Single and paired mutations in a minibinder against a MerR-type domain

Target, an HTH merR-type domain-containing protein from Lactobacillaceae (the sequence may be one domain of it): MMNLLYQPNVTGGQAKLDKNQLMRIGAFAKAANVTIRTVRYYLECGLLPPEKRNENNQRIFNDEDLHWITNLHYLREAGMSIVELQHYTTLVREGDSSLPQRIELMREQRKRVIASIADKQEQLKVIDHKLERYLAGDSAVM
Starting design, a minibinder of 80 residues: MTLLERLAAAIRATAANPTPESKAELKRRERAFIAEVLDKAAKDDGEPGEPIDFSEIDVEDFVSLFLSPEDREAVRRATQ

Modelled complex:
Amino acid sequence: MMNLLYQPNVTGGQAKLDKNQLMRIGAFAKAANVTIRTVRYYLECGLLPPEKRNENNQRIFNDEDLHWITNLHYLREAGMSIVELQHYTTLVREGDSSLPQRIELMREQRKRVIASIADKQEQLKVIDHKLERYLAGDSAVM
Amino acid sequence: MTLLERLAAAIRATAANPTPESKAELKRRERAFIAEVLDKAAKDDGEPGEPIDFSEIDVEDFVSLFLSPEDREAVRRATQ
Repeated sequence: MMNLLYQPNVTGGQAKLDKNQLMRIGAFAKAANVTIRTVRYYLECGLLPPEKRNENNQRIFNDEDLHWITNLHYLREAGMSIVELQHYTTLVREGDSSLPQRIELMREQRKRVIASIADKQEQLKVIDHKLERYLAGDSAVM
Repeated sequence: MTLLERLAAAIRATAANPTPESKAELKRRERAFIAEVLDKAAKDDGEPGEPIDFSEIDVEDFVSLFLSPEDREAVRRATQ
């Protein structure tokens, strides 16, 4: 269900050229809203598609790479370790046959996110209690 | 001696004698190795190097990609 965002491209000569707009690592990182360092880290971990280079031997990325790194980084920020992301990447490369394993991986990640939300809710209760006491004029509450 | 070889030596030393000092040295060697790897990637890209934010890096998982199976096990013991 993935759409390429700026151009409603279909397969074809002109559409292929638009779909294959190429970015050097600086523009790629900016478009993905990550640092160049994060892109390099993911490259070294084998998390990005096979390396492509232009005529000047400079590393280049396309819109599919951009979509992929954005998805990866979201999962990373949601709490997946690099080892878990490597496993996920392997499963995705296997295609439809890995769908049950990908579902199970996401269920485990979901459990971790739910636990993190519960922790944050407890932290909020502590803050709310302090605010309630301070607003009632109790300046001695720690 | 390469930074990887120095890191492996620090791993073995810490596994054999886990003290605050050997663990601190291990941490310095891990960071030096990671900096070398990412600096080589920066030169390959033709873009300037950026300061490294090690809070974004799973340090032991990352260095383990480059270690022998024996040294991977040793790093687990060294970081207990």

Y41 of the target is an aromatic side chain on a helical stretch that also carries R37, R40 and E44. More arginines, R24, R53, R59 and R76, lie around the site, so it mixes greasy surface with a great deal of positive charge. The binder meets it with helix 2, helix 3 and the loop between them. In the starting model, binder residues I57 and F62 pack against Y41, while several binder acids pair with the arginines. The structures and the binding outcomes in every trial are computed predictions, not measured results. Which changes improve the modelled interface?

1. What happens in the variant L38I/I57Y, which reshapes an aliphatic side chain on helix 2 and puts an aromatic ring on helix 3?
Result: the modelled interface deteriorates, and the starting design remains the best design so far. Before the change, L38 packs against the target's R40 and I57 against its Y41. The variant has no reliable pose, so its new contacts are unknown. The larger tyrosine may fit poorly, but the pair hides which mutation matters.

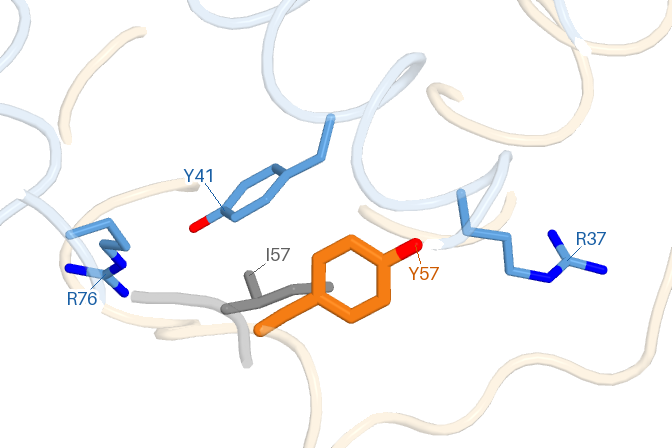
Close-up of I57Y, with the old side chain in gray, the new one in orange and the target's R37, Y41 and R76 in blue. Throughout, dashed lines are the polar contacts of just the one model drawn; the text follows the consensus of the predictions, so the two can differ.

2. Does I57L/D61N do better, keeping position 57 greasy while removing a negative charge further along helix 3?
Result: it underperforms the best design so far in silico. I57 packs on the target's Y41 and D61 on its V83, and neither replacement can be placed with confidence. Leucine is as greasy as isoleucine but differently shaped, which may matter; the effect of D61N cannot be separated from it.

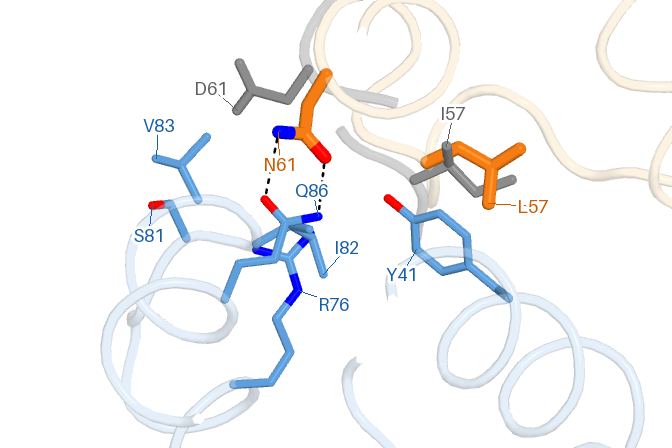
Close-up of I57L and D61N, with target residues Y41, R76, I82 and V83.

3. Can the loop take E50I/I52A, one mutation trading charge for grease and the other trimming a side chain?
Result: no, this variant is predicted to weaken binding. E50 packs on the target's I36 and its side chain hydrogen-bonds to the backbone of R37, whereas I52 only grazes R37. The new pose is uncertain. Isoleucine's side chain cannot make that hydrogen bond, a likely part of the loss, though the two mutations are not separated.

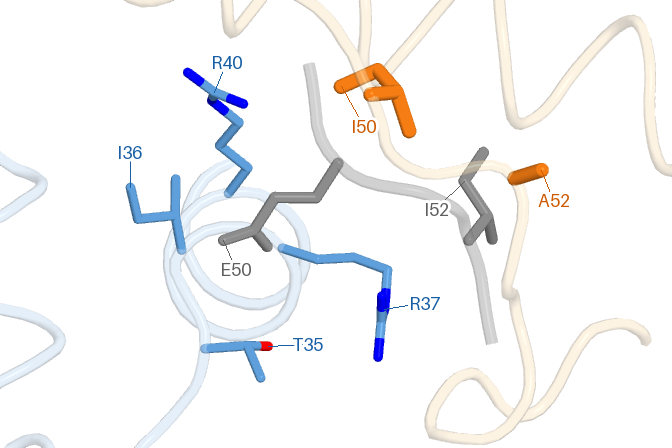
Close-up of E50I and I52A, with target residues I36, R37 and R40.

4. What if position 57 becomes smaller and more polar, as in I57T?
Result: a predicted gain, so I57T is carried forward in the best design so far. The packing of I57 on the target's Y41 disappears, and T57 has only slight contact with R76. Elsewhere, I34 now packs on Y41, L38 on E44 and F54 on R37, while P51 and E56 lose their bonds to R37, and E56 also loses one to R76. The threonine's own contacts do not explain the gain; the rearranged surroundings may.

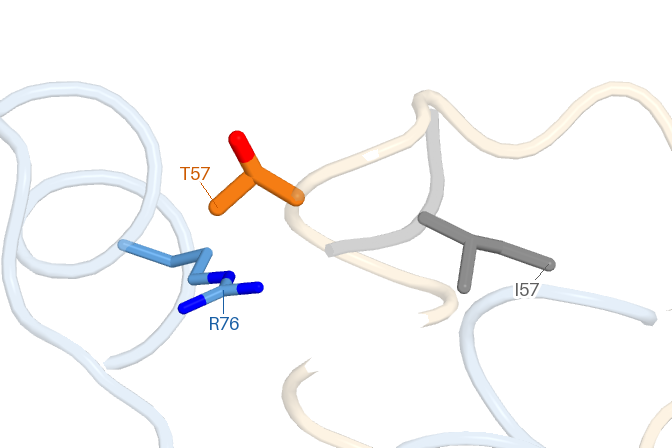
Close-up of I57T, the old binder laid onto the new pose, with target residue R76.

5. How does helix 3 respond to D61M/F62V, which removes a charge and an aromatic ring side by side?
Result: the modelled interface deteriorates sharply. In the best design so far, D61 forms a salt bridge with the target's R76, hydrogen-bonds through its side chain to the backbone of I82 and packs on I82. F62 packs on Y41, E44 and C45. The variant's own pose is unreliable. Methionine carries no charge to pair with R76, and valine is smaller than phenylalanine; either could contribute.

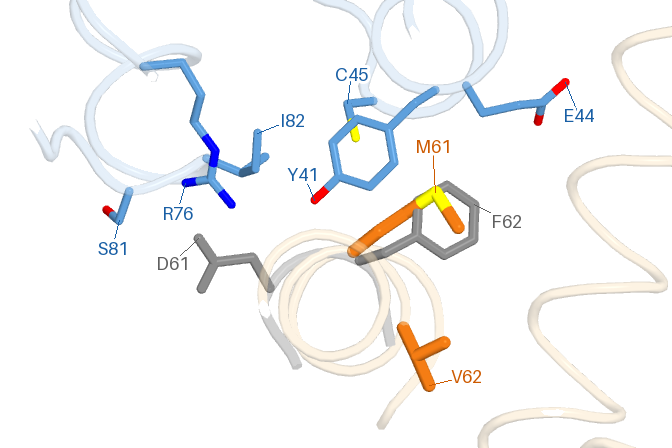
Close-up of D61M and F62V, the variant laid onto the earlier design's pose, with target residues Y41, E44, C45, R76 and I82.

6. On helix 2, does D39A/A41N help by removing one charge and adding a polar amide?
Result: it greatly outperforms the previous best in silico, and both mutations are carried forward. D39 gives up a salt bridge with the target's R37, and A39 has no steady contact. Position 41, which hardly met the target as alanine, now hydrogen-bonds with R40, E44 and R59 and packs on the first two. Asparagine can hydrogen-bond through its side chain and alanine cannot, which probably helps, but the pair leaves the credit shared.

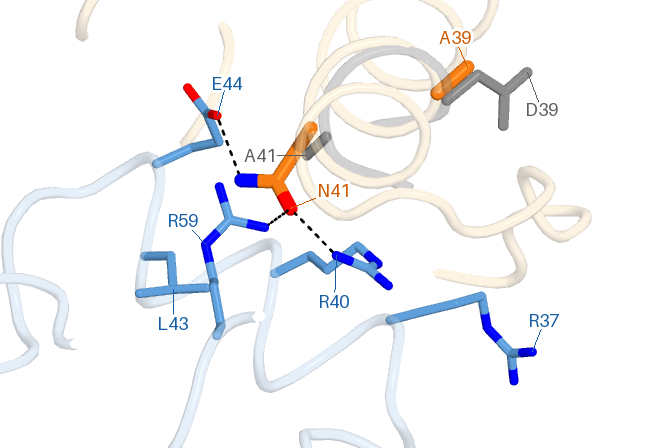
Close-up of D39A and A41N, with target residues R37, R40, E44 and R59.

7. Is the acid at position 45 needed, or will D45A do?
Result: D45A brings a large predicted loss. The binder's D45 forms salt bridges with the target's R40 and R59, and its side chain also hydrogen-bonds to the backbone of R59. No trustworthy pose exists for the variant, but alanine has no charge to offer two arginines, which likely accounts for much of the drop.

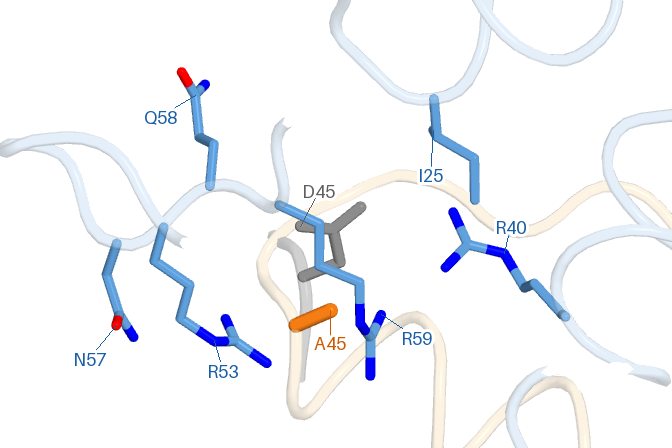
Close-up of D45A, the variant laid onto the earlier design's pose, with target residues R40, R53 and R59.

8. What does P51E/L65A do, adding an acid to the loop and shortening a greasy side chain on helix 3?
Result: it is predicted to weaken binding severely. Position 51 grazes the target's R37 before and after. L65 packs on C45 and I82; A65 keeps only I82. Some new packing appears elsewhere, but the binder's D44 loses its salt bridges with R53 and R59. The smaller alanine covers less greasy surface, a plausible factor, yet the two mutations remain entangled.

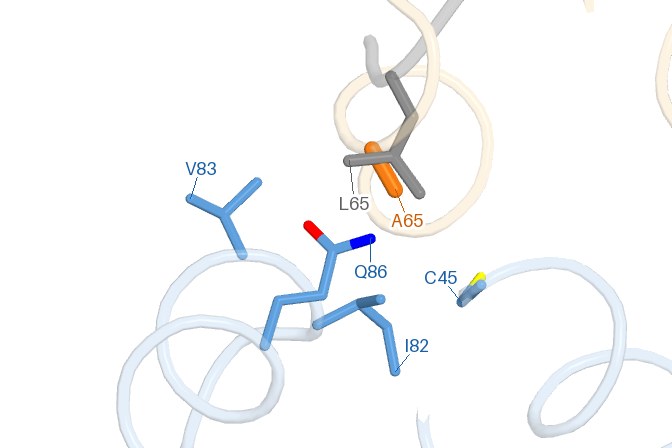
Close-up of L65A, with target residues C45, I82, V83 and Q86.

9. Would a positive charge near the target's E44 pay off, as in V37K?
Result: no; the variant falls far behind the best design so far in silico. V37 packs on E44, while K37 scarcely meets it despite the opposite charges. N41 also loses hydrogen bonds to R40 and R59, and D45 loses its bond to the backbone of R59. Exchanging a compact greasy side chain for a long charged one seems to disturb these neighbors.

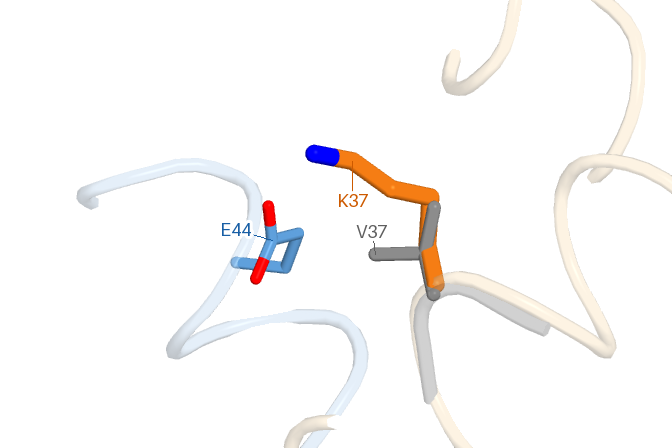
Close-up of V37K, with target residue E44.

10. Does E50D, which keeps the charge but shortens the side chain, preserve the loop's role?
Result: the modelled interface becomes far worse. E50 packs on the target's I36; D50 instead packs on R37 and hydrogen-bonds to the backbone of both residues. Those local gains come with losses on helix 2, where L38 no longer packs on E44 and N41 loses bonds to R40 and R59. The shorter acid may shift the loop enough to cost more than it earns.

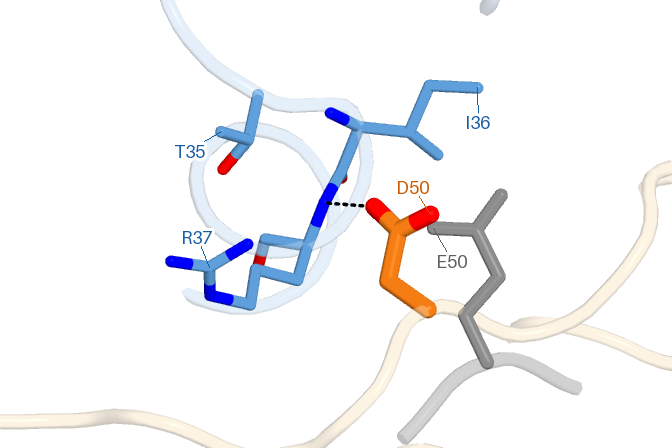
Close-up of E50D, with target residues I36 and R37.

11. Is there room for a ring on helix 3, as in L65F?
Result: the prediction is essentially level, so the best design so far stays. L65 packs on the target's C45 and I82; F65 keeps both and adds Q86, while F66 packs on E44. Both side chains are large and greasy, which fits the similar outcome, although the extra contacts bring no clear benefit.

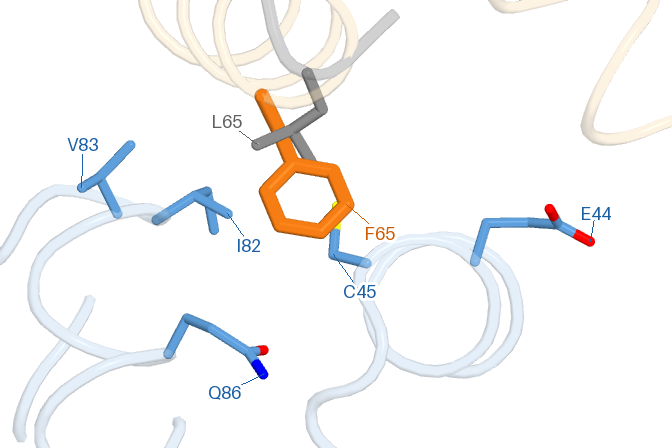
Close-up of L65F, with target residues C45, I82 and Q86.

12. What follows from N41A/F54Y, which removes an amide on helix 2 and adds a hydroxyl to a ring in the loop?
Result: a large predicted loss. N41 hydrogen-bonds with the target's R40, E44 and R59, and F54 packs on R37 and Y41. The new pose is too uncertain to read. Alanine's side chain cannot replace the amide's hydrogen bonds, but the share due to F54Y is unknown.

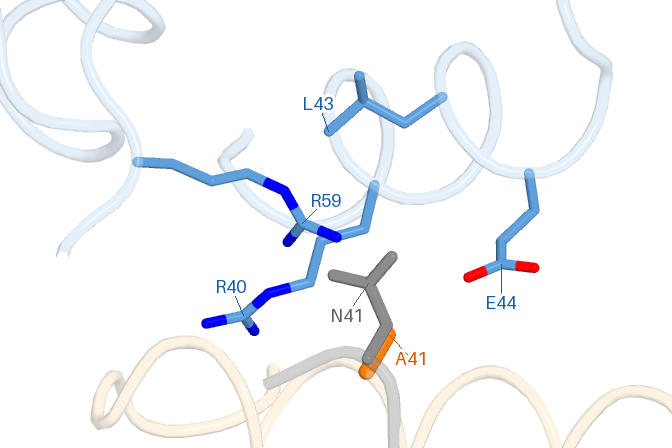
Close-up of N41A, with target residues R40, E44 and R59.

13. Can the binder's D44 be lengthened by one carbon while keeping its charge, as in D44E?
Result: the modelled interface holds steady, and the mutation is not adopted. D44 forms salt bridges with the target's R53 and R59, though it also sits near the like-charged E51. The longer acid only brushes R53, N57 and R59. These contacts do not explain why so little changes.

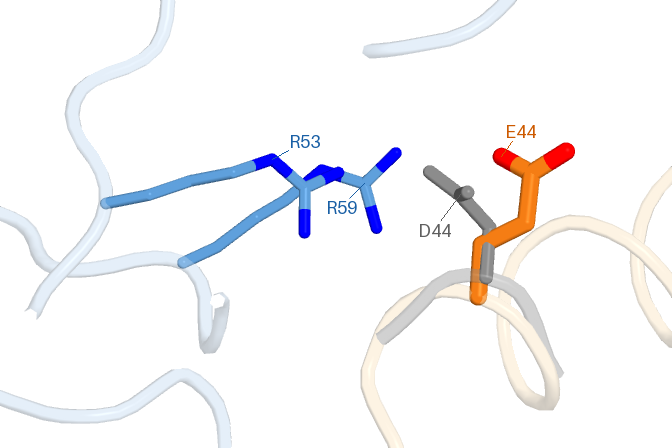
Close-up of D44E, with target residues R53 and R59.

14. Does the loop need a ring at position 54, or is the smaller, greasy side chain of F54V enough?
Result: F54V is predicted to weaken binding greatly. F54 packs on the target's R37 and Y41, and the variant yields no dependable pose. Valine is greasy too, so the likely deficit is size or aromatic character.

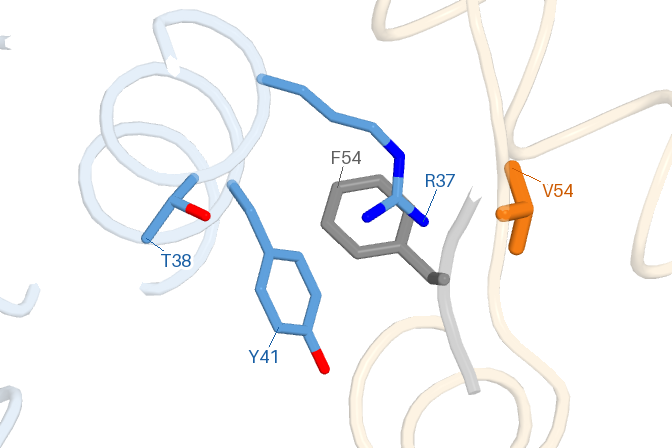
Close-up of F54V, with target residues R37 and Y41.

15. Could A42Y/P51K add reach on helix 2 and a positive charge in the loop?
Result: it underperforms by a wide margin in silico. A42 packs only on the target's R40, while Y42 also reaches L43, E44 and R59 and hydrogen-bonds with E44. Yet N41 loses its contacts with R40 and a backbone bond to R59. The bulky tyrosine may crowd its neighbor; K51, which merely grazes R37, cannot be ruled out as a cause.

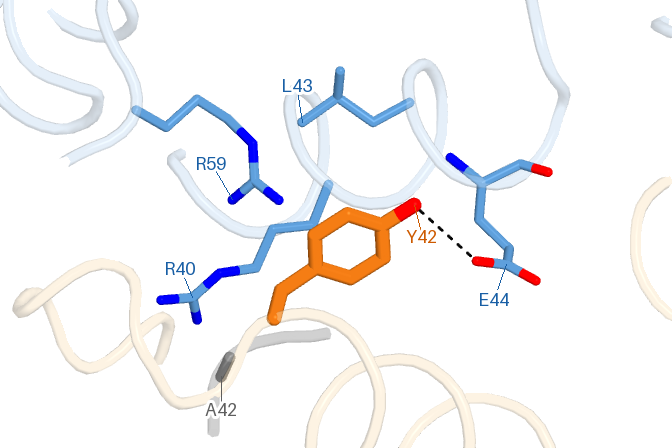
Close-up of A42Y, with target residues R40, L43, E44 and R59.

16. What does D45A/D61M show, with an acid removed from each helix?
Result: the modelled interface again deteriorates greatly. D45 pairs with the target's R40 and R59, and D61 with R76. No solid pose shows what replaces them. Losing two negative charges beside arginines is a likely cause, but D45A alone is already very costly, so D61M's share stays unclear.

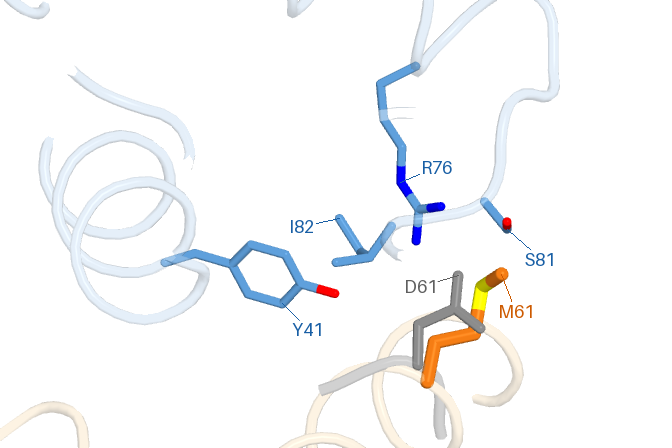
Close-up of D61M, the variant laid onto the earlier design's pose, with target residues Y41, R76 and I82.

17. How does N41A fare when joined by V63G on helix 3?
Result: there is a steep predicted loss. N41 has its hydrogen bonds with the target's R40, E44 and R59 to lose, whereas V63 has no steady target contact. The variant's pose is unclear. Loss of the amide is a reasonable suspect, but glycine can also loosen a helix, so the cause is unsettled.

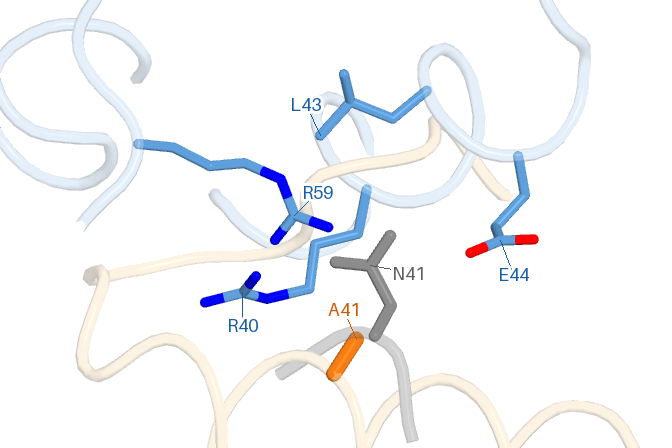
Close-up of N41A, the variant laid onto the earlier design's pose, with target residues R40, E44 and R59.

18. Can helix 2 tolerate L38A/A42S, one side chain cut back and another given a hydroxyl?
Result: this variant is predicted to bind far more weakly. L38 packs on the target's R40 and E44, and A42 on R40; the replacements have no well-defined placement. Alanine offers much less surface than leucine, probably part of the problem, though A42S may contribute.

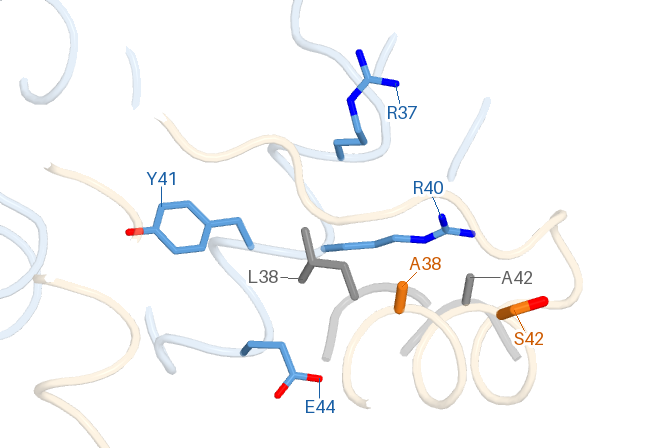
Close-up of L38A and A42S, with target residues R40, Y41 and E44.

19. Is a small polar side chain enough on helix 3, as in D58S?
Result: the variant does much worse than the best design so far in silico. D58 forms a salt bridge with the target's R76, packs on Y41 and makes a backbone hydrogen bond to it. The new pose cannot be trusted, but serine has no charge for R76, which probably matters.

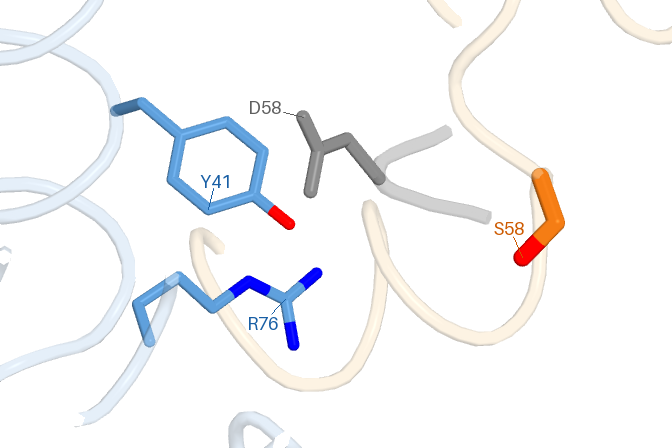
Close-up of D58S, the variant laid onto the earlier design's pose, with target residues Y41 and R76.

The best design overall carries I57T, D39A and A41N, and is predicted to be far better than the start: MTLLERLAAAIRATAANPTPESKAELKRRERAFIAEVLAKNAKDDGEPGEPIDFSETDVEDFVSLFLSPEDREAVRRATQ

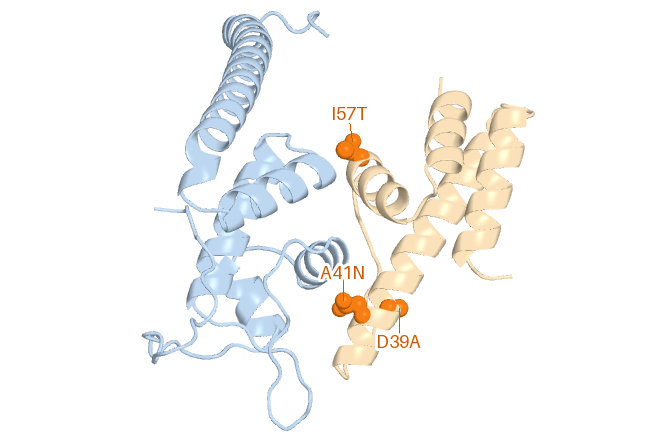
The whole final complex, with the target in pale blue, the binder in pale orange and the side chains that differ from the start as orange spheres.

What does this target want from a binder? The predictions favor acids facing its arginines. D45 and D58 have the clearest support, since changing either alone is very costly. D61 probably belongs with them, though it was only changed alongside other residues. Charge is not the whole story: E50 does not tolerate shortening to aspartate, while position 44 accepts either acid.

They also favor greasy side chains at specific places: a compact valine at 37, a full phenylalanine at 54 and a large side chain at 65, where leucine and phenylalanine do about equally well. L38 and F62 look useful too, but only paired mutations test them. Asparagine at 41 seems valuable for its hydrogen bonds to R40, E44 and R59, with the same caution, because it arrived with D39A and was removed only in pairs. At 57, threonine is favored over isoleucine, for reasons its own contacts do not reveal.

What is best avoided is lysine at 37, loss of the acids at 45 and 58, and trimming at 54. Bulk at 42 and charge at 51 are doubtful, as each was tried only in combination. New contacts alone are a poor guide: E50D and A42Y/P51K both gain some, yet are predicted to be much worse when N41 loses part of its network.